The target is a KTSC domain-containing protein from Streptomyces.

Target sequence: MLHEPVRSSNVRSVGYSQAERVLEIAFHGGRLYRYDNVPADVHAALMASSSKGGFLARFIKGRYPYRAISD

Starting antibody Fv, with each chain numbered sequentially: VH: QVQLVQSGAEVVKPGASVKVSCKASGYTSKVNPDHWVRQAPGQGLEWIGSILEIGEMTNYAQKFQGRATLTVDTSISTAYMELSRLRSDDTAVYYCTRENLNDEDEMLVWGKGTTVTVSS VL: DIVMTQTPLSLSVTPGQPASISCKSSQSLQDDFGDDYLSWYLQKPGQSPQSLIYKAKNRYSGVPDRFSGSGSGTDFTLKISRVEAEDVGVYYCGQYMVTPHTFGSGTKVEIK

Co-folded model of the target and the binder:
């Protein structure tokens, strides 16, 4: 999945597949998380927010299933 | 600066419903959540719920689930809170607030409140 | 639900003297990156609440620098370095980390 670099103290990059409705978040610490069933509008709201980490914690994590894509 | 203008005071009977409006001056954004908070006379603050139209992000405190309905009409920059089956203990000032998630300081603006009096 | 415990419940202050208000949460308000989702509000007599502090430590635009927030995790403090007559009112802390958002019971600040 292609990722877009972002200006955030917490998030290194964001990837989104509209066809699969899958959101991927790469953190500066090297962790990669995948969130399922995320609408495109929610992805757009995340990209517009000033605090990617806060948006994820408050509006995404509790609403959409997620898992670490650890390696 | 964003200002939130709320609808006027309401006096209603028990069992009725009330719908309070909250219009943002300046601009409207689907990415700016609206929250509703109430304050009963002489009491503290109680969160009712929030709405972010994008992604069907509506949340209610359990106490208000099934009685409160939050909606947004972005075409006129207006949020609404409807509360049904009113009781005397619903008498309070109802505030709207708006987060600005697009701003560096995550500004939270408060409306001036709408007094709802439930009178038997 | 996260319980917010605010102390003291009231505070009587000589003008020009400092004031300090404590707020404790029943769960951590900190995200994975060290940001704390705790805010402070002032409700002046007859007015709606106004925002003072967000993310525990940051003043909203237009808030005087005599207001400062500190703390992390579960323990937070609002300080007013020199209380003025216009600072009279009820101060609330509130958490916005998880729904339902919850508030402290308030601290009434008065001038003696």
């Amino acid at each position: 999945m292609l990722h877009e670099p972002v200006r955030s103290s917490n998030v290194r990059s964001v990837g989104y597949s509209q066809a699969e409705r899958v959101l991927e978040i790469a953190f500066h610490g090297g962790r990669l998380y995948r969130y399922d069933n995320v609408p495109a509008d929610v992805h757009a709201a995340l990209m517009a927010s000033s605090s990617k980490g806060g948006f994820l914690a408050r509006f995404i994590k509790g609403r959409y299933p997620y898992r670490a894509i650890s390696d | 600066q964003v200002q939130l203008v709320q609808s006027g005071a309401e006096v209603v009977k028990p069992g009725a419903s009330v719908k309070v409006s909250c219009k943002a001056s300046g601009y409207t954004s689907k990415v700016n959540p609206d929250h509703w908070v109430r304050q009963a006379p002489g009491q503290g603050l109680e969160w009712i719920g929030s709405i972010l139209e994008i992604g069907e992000m509506t949340n209610y405190a359990q106490k208000f689930q099934g009685r409160a309905t939050l909606t947004v009409d972005t075409s006129i920059s207006t949020a609404y809170m409807e509360l049904s089956r009113l009781r005397s203990d619903d008498t309070a000032v109802y505030y709207c607030t708006r987060e600005n998630l697009n701003d560096e300081d995550e500004m939270l603006v408060w409306g001036k409140g709408t007094t709802v009096t439930v009178s038997s | 639900d996260i319980v917010m415990t605010q102390t003291p419940l009231s505070l009587s202050v000589t003008p020009g003297q400092p004031a300090s208000i404590s707020c404790k949460s029943s769960q951590s308000l900190q995200d994975d990156f060290g940001d704390d989702y705790l805010s402070w509000y002032l409700q002046k007599p007859g007015q709606s609440p106004q925002s003072l502090i967000y993310k525990a430590k940051n003043r909203y635009s237009g808030v005087p620098d005599r207001f400062s927030g500190s703390g992390s995790g579960t323990d937070f403090t609002l300080k007013i370095s020199r209380v003025e007559a216009e600072d009279v009112g009820v101060y609330y802390c509130g958490q916005y980390m998880v729904t339902p958002h919850t508030f402290g019971s308030g601290t009434k600040v008065e001038i003696k």

All structures and binding changes described here are computed predictions, not laboratory measurements.

## Design 1

The first swaps are heavy E56R and heavy N102A. The backbone of Glu56 hydrogen-bonds to target Arg63, and Asn102 bonds to the backbone of target Ala48.

Incorporating both is predicted to boost affinity greatly, making this design the baseline. Arg56 forms a salt bridge with target Asp41, while Ala102 only grazes the surface. Replacing a negative charge with a positive one near Asp41 probably helps, although neither swap is tested alone.

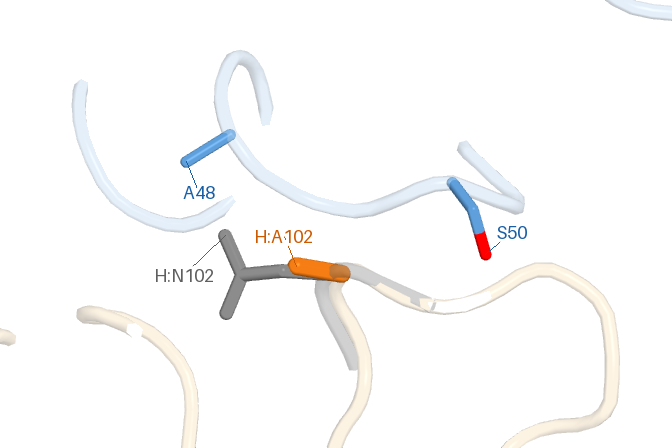
Heavy N102A near target Ala48 and Ser50, with the old side chain in gray, the new one in orange and target residues in blue. In every panel, a dashed line is a polar contact in that particular model; the text goes by what most predictions agree on, which may be fewer bonds.

## Design 2

Heavy G55A is paired with light L29V. Gly55 brushes target Asp41 and Val42, and Leu29 has no lasting contact.

The modelled complex is more stable, and both swaps join the baseline. Ala55 rests against Val42, heavy Leu52 reaches target Phe59, and heavy Ile54 loosens from target Ala45. Val29 stays off the target, so the added methyl filling a small hydrophobic gap is the likelier explanation.

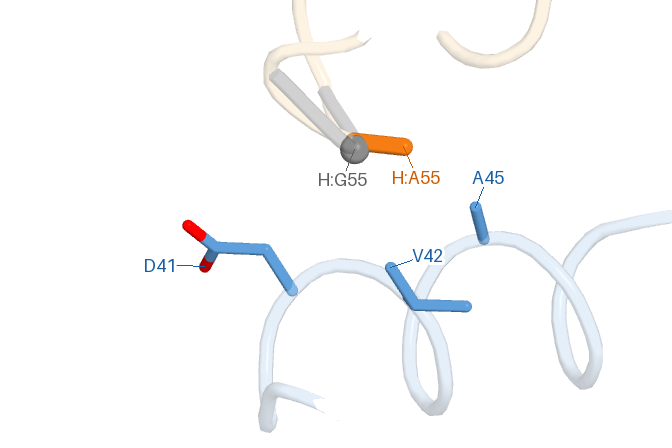
Heavy G55A with target Asp41, Val42 and Ala45.

## Design 3

Next come heavy M57W and light Y96Q. Met57 lies against target Val42, Phe59, Arg63 and Tyr64. Tyr96 packs against target Arg58 and hydrogen-bonds to it through its own backbone.

Predicted binding is far worse than the baseline's. Trp57 loses Val42 and Tyr64, and Gln96 keeps the backbone bond without the packing. The bulky indole may fit poorly, and glutamine offers arginine no flat ring.

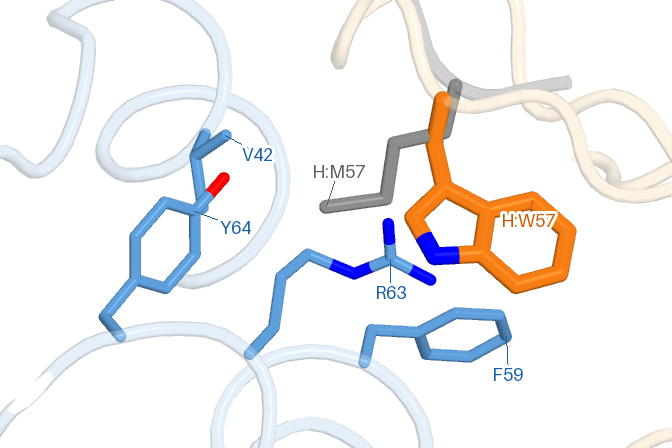
Heavy M57W among target Val42, Phe59, Arg63 and Tyr64.

## Design 4

This design combines heavy L101F and light H101Y. Leu101 packs against target Phe55 and Phe59 while its backbone bonds to target Ser50. His101 scarcely reaches target Arg58.

Together, the swaps appear strongly unfavorable for predicted binding. Tyr101 gains a hydrogen bond to Arg58, but Phe101 loses Phe55 and the backbone-to-backbone bond with Ser50. A ring may be unable to sit where the branched leucine does.

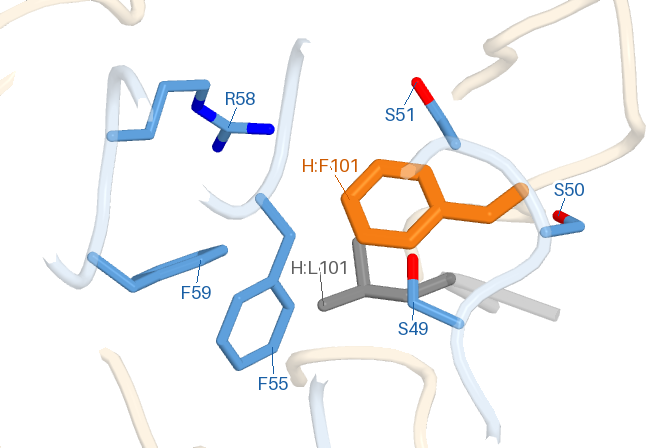
Heavy L101F with target Ser50, Phe55, Arg58 and Phe59.

## Design 5

Heavy A55T accompanies light Y37M. Ala55 touches target Val42, and Tyr37 lies against target Gly54 and Arg58.

These swaps are expected to reduce affinity sharply. Thr55 moves to target Asp41, the heavy Arg56 salt bridge breaks, and heavy Met57 leaves Val42. Met37 gives up Arg58. Crowding of the heavy loop and loss of the light-chain ring could both contribute.

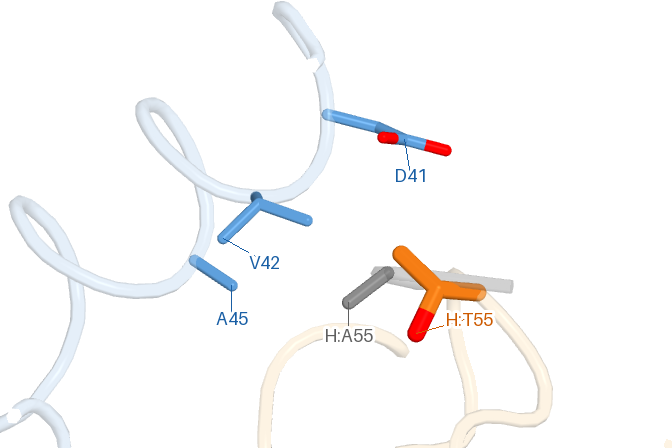
Heavy A55T beside target Asp41, Val42 and Ala45.

## Design 6

The swaps are heavy I54L and light M97L. Ile54 only skims target Asp41 and Ala45, as Met97 does target Ala57 and Arg58.

The complex is predicted to be more stable, so this becomes the baseline. Leu54 and heavy Val31 now pack against Ala45, and Leu97 against Ala57. Leucine's shape seems to suit these small, nonpolar patches on the target's helices.

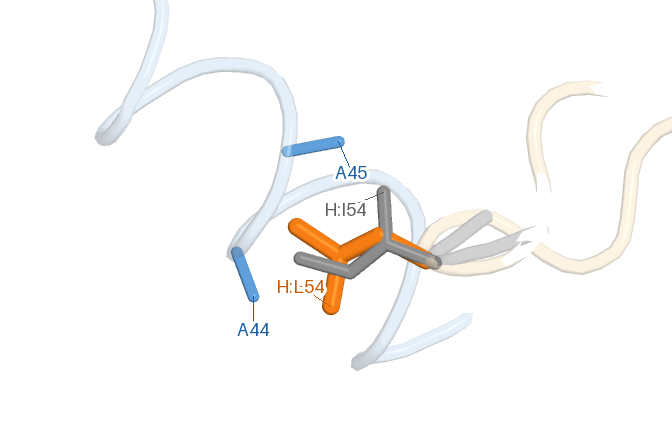
Heavy I54L next to target Ala44 and Ala45.

## Design 7

Heavy A55M is tried with light D32S. Ala55 contacts target Val42, and Asp32 forms a salt bridge with target Lys61.

Computed binding falls well below the baseline's. Met55 reaches target Val42, Ala45 and Phe55, but heavy Arg56 loses target Asp41 and heavy Met57 loses Val42, just as with threonine. Larger residues here apparently displace their neighbors. Uncharged Ser32 also forfeits the Lys61 bridge.

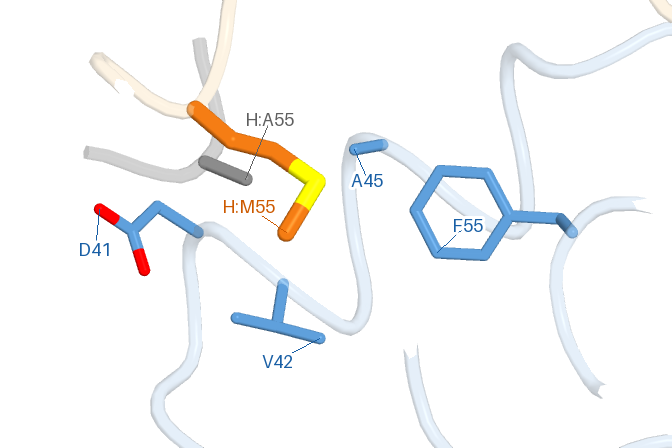
Heavy A55M with target Asp41, Val42, Ala45 and Phe55.

## Design 8

Heavy N59E and light Y96D both introduce acids. Asn59 hydrogen-bonds to target Arg63, and Tyr96 lies against target Arg58.

In the prediction, this pair strongly disfavors binding. Each acid forms a salt bridge with its arginine, but the binder shifts position and the tyrosine's packing and backbone bond disappear. Matching charges seems insufficient to make up for the altered fit.

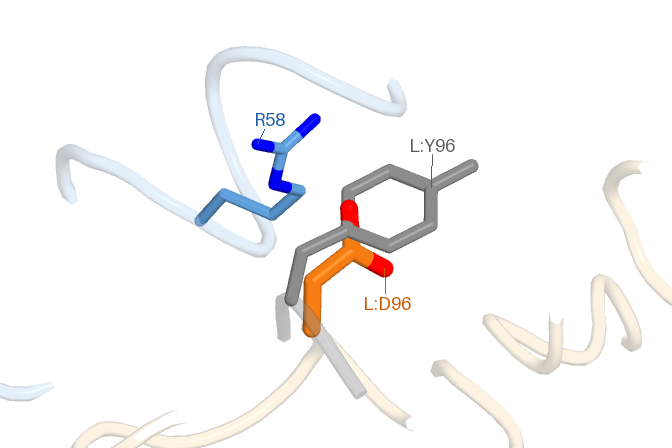
Light Y96D beside target Arg58.

## Design 9

Light D32E and light K55R each preserve charge. Asp32 pairs with target Lys61, while Lys55 barely reaches target Ser51.

Incorporating them is predicted to lower affinity substantially. Glu32 loses the salt bridge, and Arg55 gains nothing. Light Tyr96 also loses its backbone bond to target Arg58, and light Leu97 leaves target Ala57. The Lys61 pairing may depend on aspartate's shorter reach.

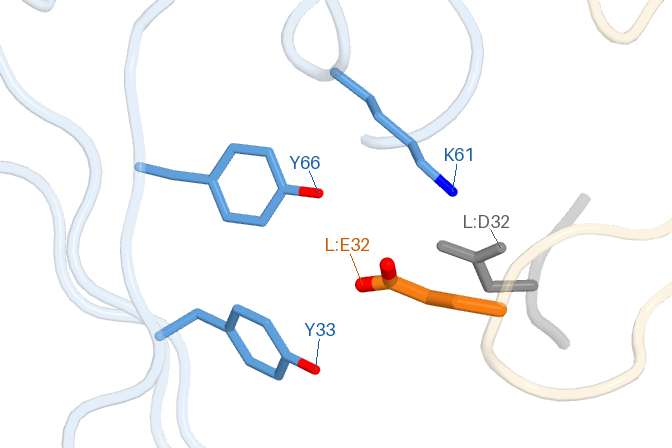
Light D32E near target Tyr33, Lys61 and Tyr66.

## Design 10

Here heavy R56P joins light Y96N. Arg56 packs against target Asp41 and forms a salt bridge with it, while Tyr96 holds target Arg58.

The modelled complex is much less stable. Pro56 has no consistent contact, Asn96 hardly touches Arg58, and heavy Ala55 and Met57 both leave target Val42. Proline removes the charge and probably reshapes the loop.

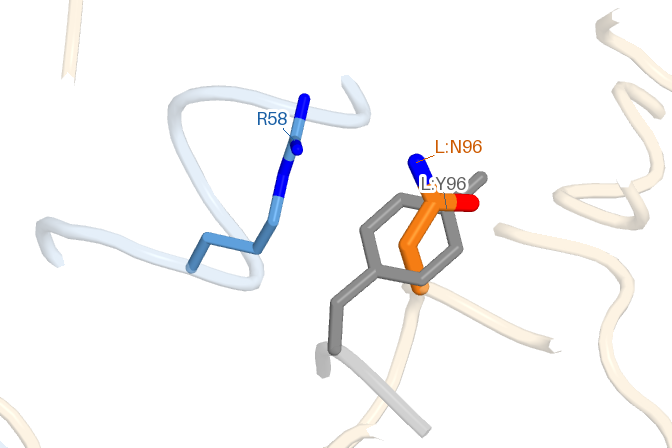
Light Y96N beside target Arg58.

## Design 11

Heavy L101H is combined with light L97Y. Leu101 engages target Ser50, Phe55 and Phe59, and Leu97 covers target Ala57.

Predicted binding is much poorer than the baseline's. No reliable pose emerges, so new contacts cannot be read. Histidine may be too polar for the phenylalanines, or tyrosine too large beside Ala57.

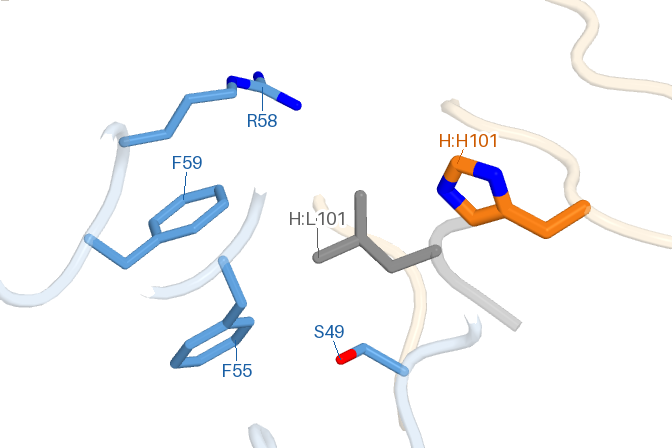
Heavy L101H overlaid on the baseline pose, with target Ser49, Phe55, Arg58 and Phe59.

## Design 12

The next pair is heavy A102Y and light H101D. Ala102 lightly touches target Ala48, Ser49 and Ser50, and His101 grazes target Arg58.

Taken together, they appear to weaken modelled binding severely. The binder's placement is uncertain, leaving the cause unresolved. Even residues with little target contact may be hard to replace.

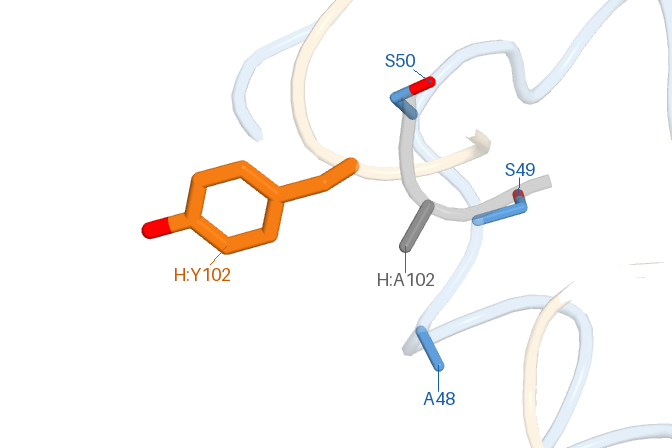
Heavy A102Y near target Ala48, Ser49 and Ser50.

## Design 13

This design carries heavy N32Y and light Y96S. Asn32 makes no steady contact, whereas Tyr96 packs against and bonds to target Arg58.

The swaps are expected to reduce affinity. Tyr32 remains off the target, and Ser96 keeps only the backbone bond. Heavy Val31 and light Leu97 lose target Ala45 and Ala57, respectively. The missing ring is again a plausible cause.

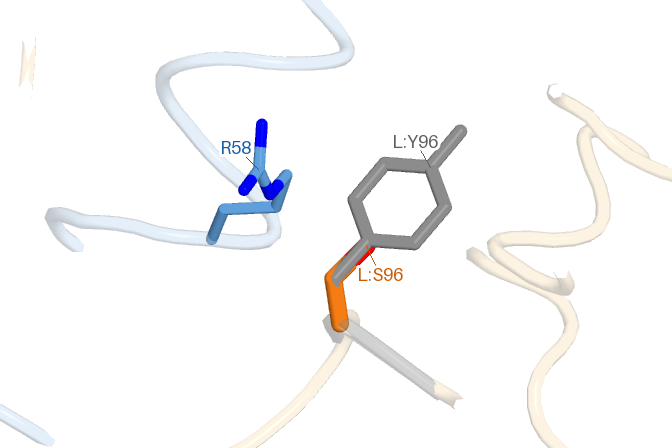
Light Y96S beside target Arg58.

## Design 14

Light Y96F and light L97P alter adjacent residues. Tyr96 contacts target Arg58, and Leu97 contacts target Ala57.

The predicted complex is far less stable, with no dependable pose. Phenylalanine retains the ring, so either the lost hydroxyl matters or proline distorts the loop. This pairing cannot separate the two.

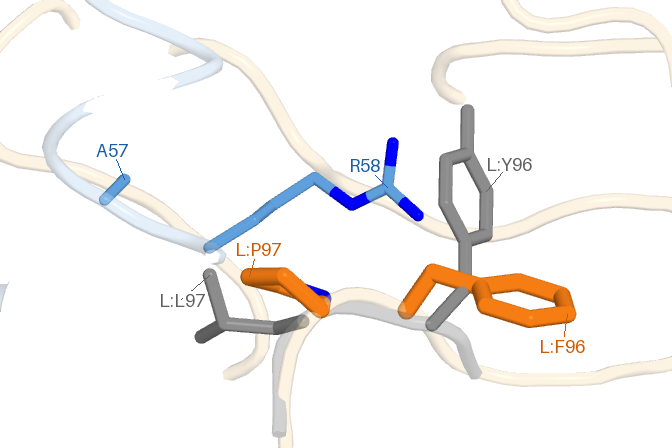
Light Y96F and L97P overlaid on the baseline pose, with target Ala57 and Arg58.

## Design 15

Heavy M57I is paired with light Y37W. Met57 touches target Val42, Phe59, Arg63 and Tyr64, and Tyr37 rests on target Arg58.

Predicted binding is on par with the baseline's, and the swaps are not kept. Ile57 retains all but Tyr64, while Trp37 holds Arg58 and adds target Gly54. Both positions seem to tolerate similar chemistry, though opposing effects could be cancelling.

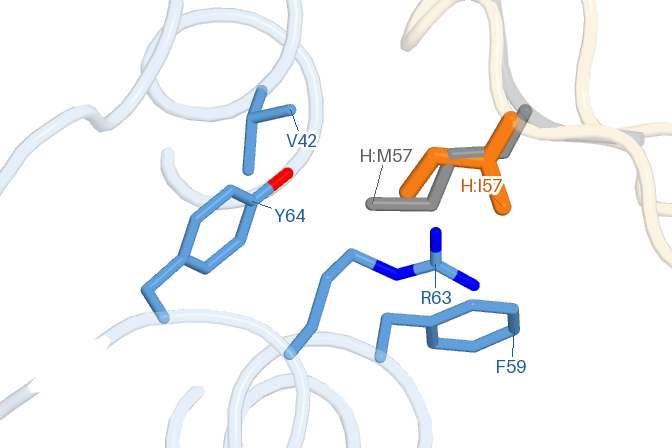
Heavy M57I among target Val42, Phe59, Arg63 and Tyr64.

## What the target favors

The best overall is design 6, predicted to bind far better than the starting antibody. It carries heavy I54L, G55A, E56R and N102A, with light L29V and M97L.

Its sequence is: VH: QVQLVQSGAEVVKPGASVKVSCKASGYTSKVNPDHWVRQAPGQGLEWIGSILELARMTNYAQKFQGRATLTVDTSISTAYMELSRLRSDDTAVYYCTRENLADEDEMLVWGKGTTVTVSS VL: DIVMTQTPLSLSVTPGQPASISCKSSQSVQDDFGDDYLSWYLQKPGQSPQSLIYKAKNRYSGVPDRFSGSGSGTDFTLKISRVEAEDVGVYYCGQYLVTPHTFGSGTKVEIK

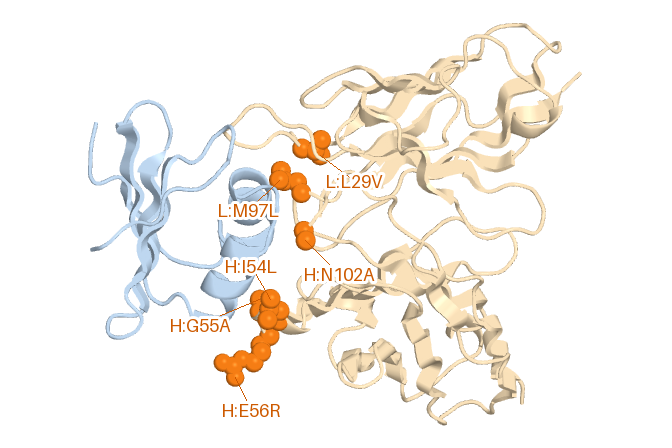
The final complex, with the target in pale blue, the binder in pale orange and changed side chains as orange spheres.

Since every design changes two residues, preferences at single positions are inferences. On the heavy chain, the predictions favor nonpolar side chains of the right size: leucine at 54 against target Ala45, alanine at 55 against Val42, methionine or isoleucine at 57 against Val42 and Phe59, and leucine at 101 against Phe55 and Phe59, with its backbone bonded to Ser50.

On the light chain, they favor tyrosine at 96 and an aromatic residue at 37 against target Arg58, plus leucine at 97 against Ala57. The final model also pairs heavy Arg56 with target Asp41, heavy Glu99 with target Arg58, and light Asp32 with target Lys61.

The predictions argue against anything larger than alanine at heavy 55, rings at heavy 57 or 101, proline at heavy 56 or light 97, and replacing light Asp32 or Tyr96. A new contact appears to be of little use when it disrupts the fit around it.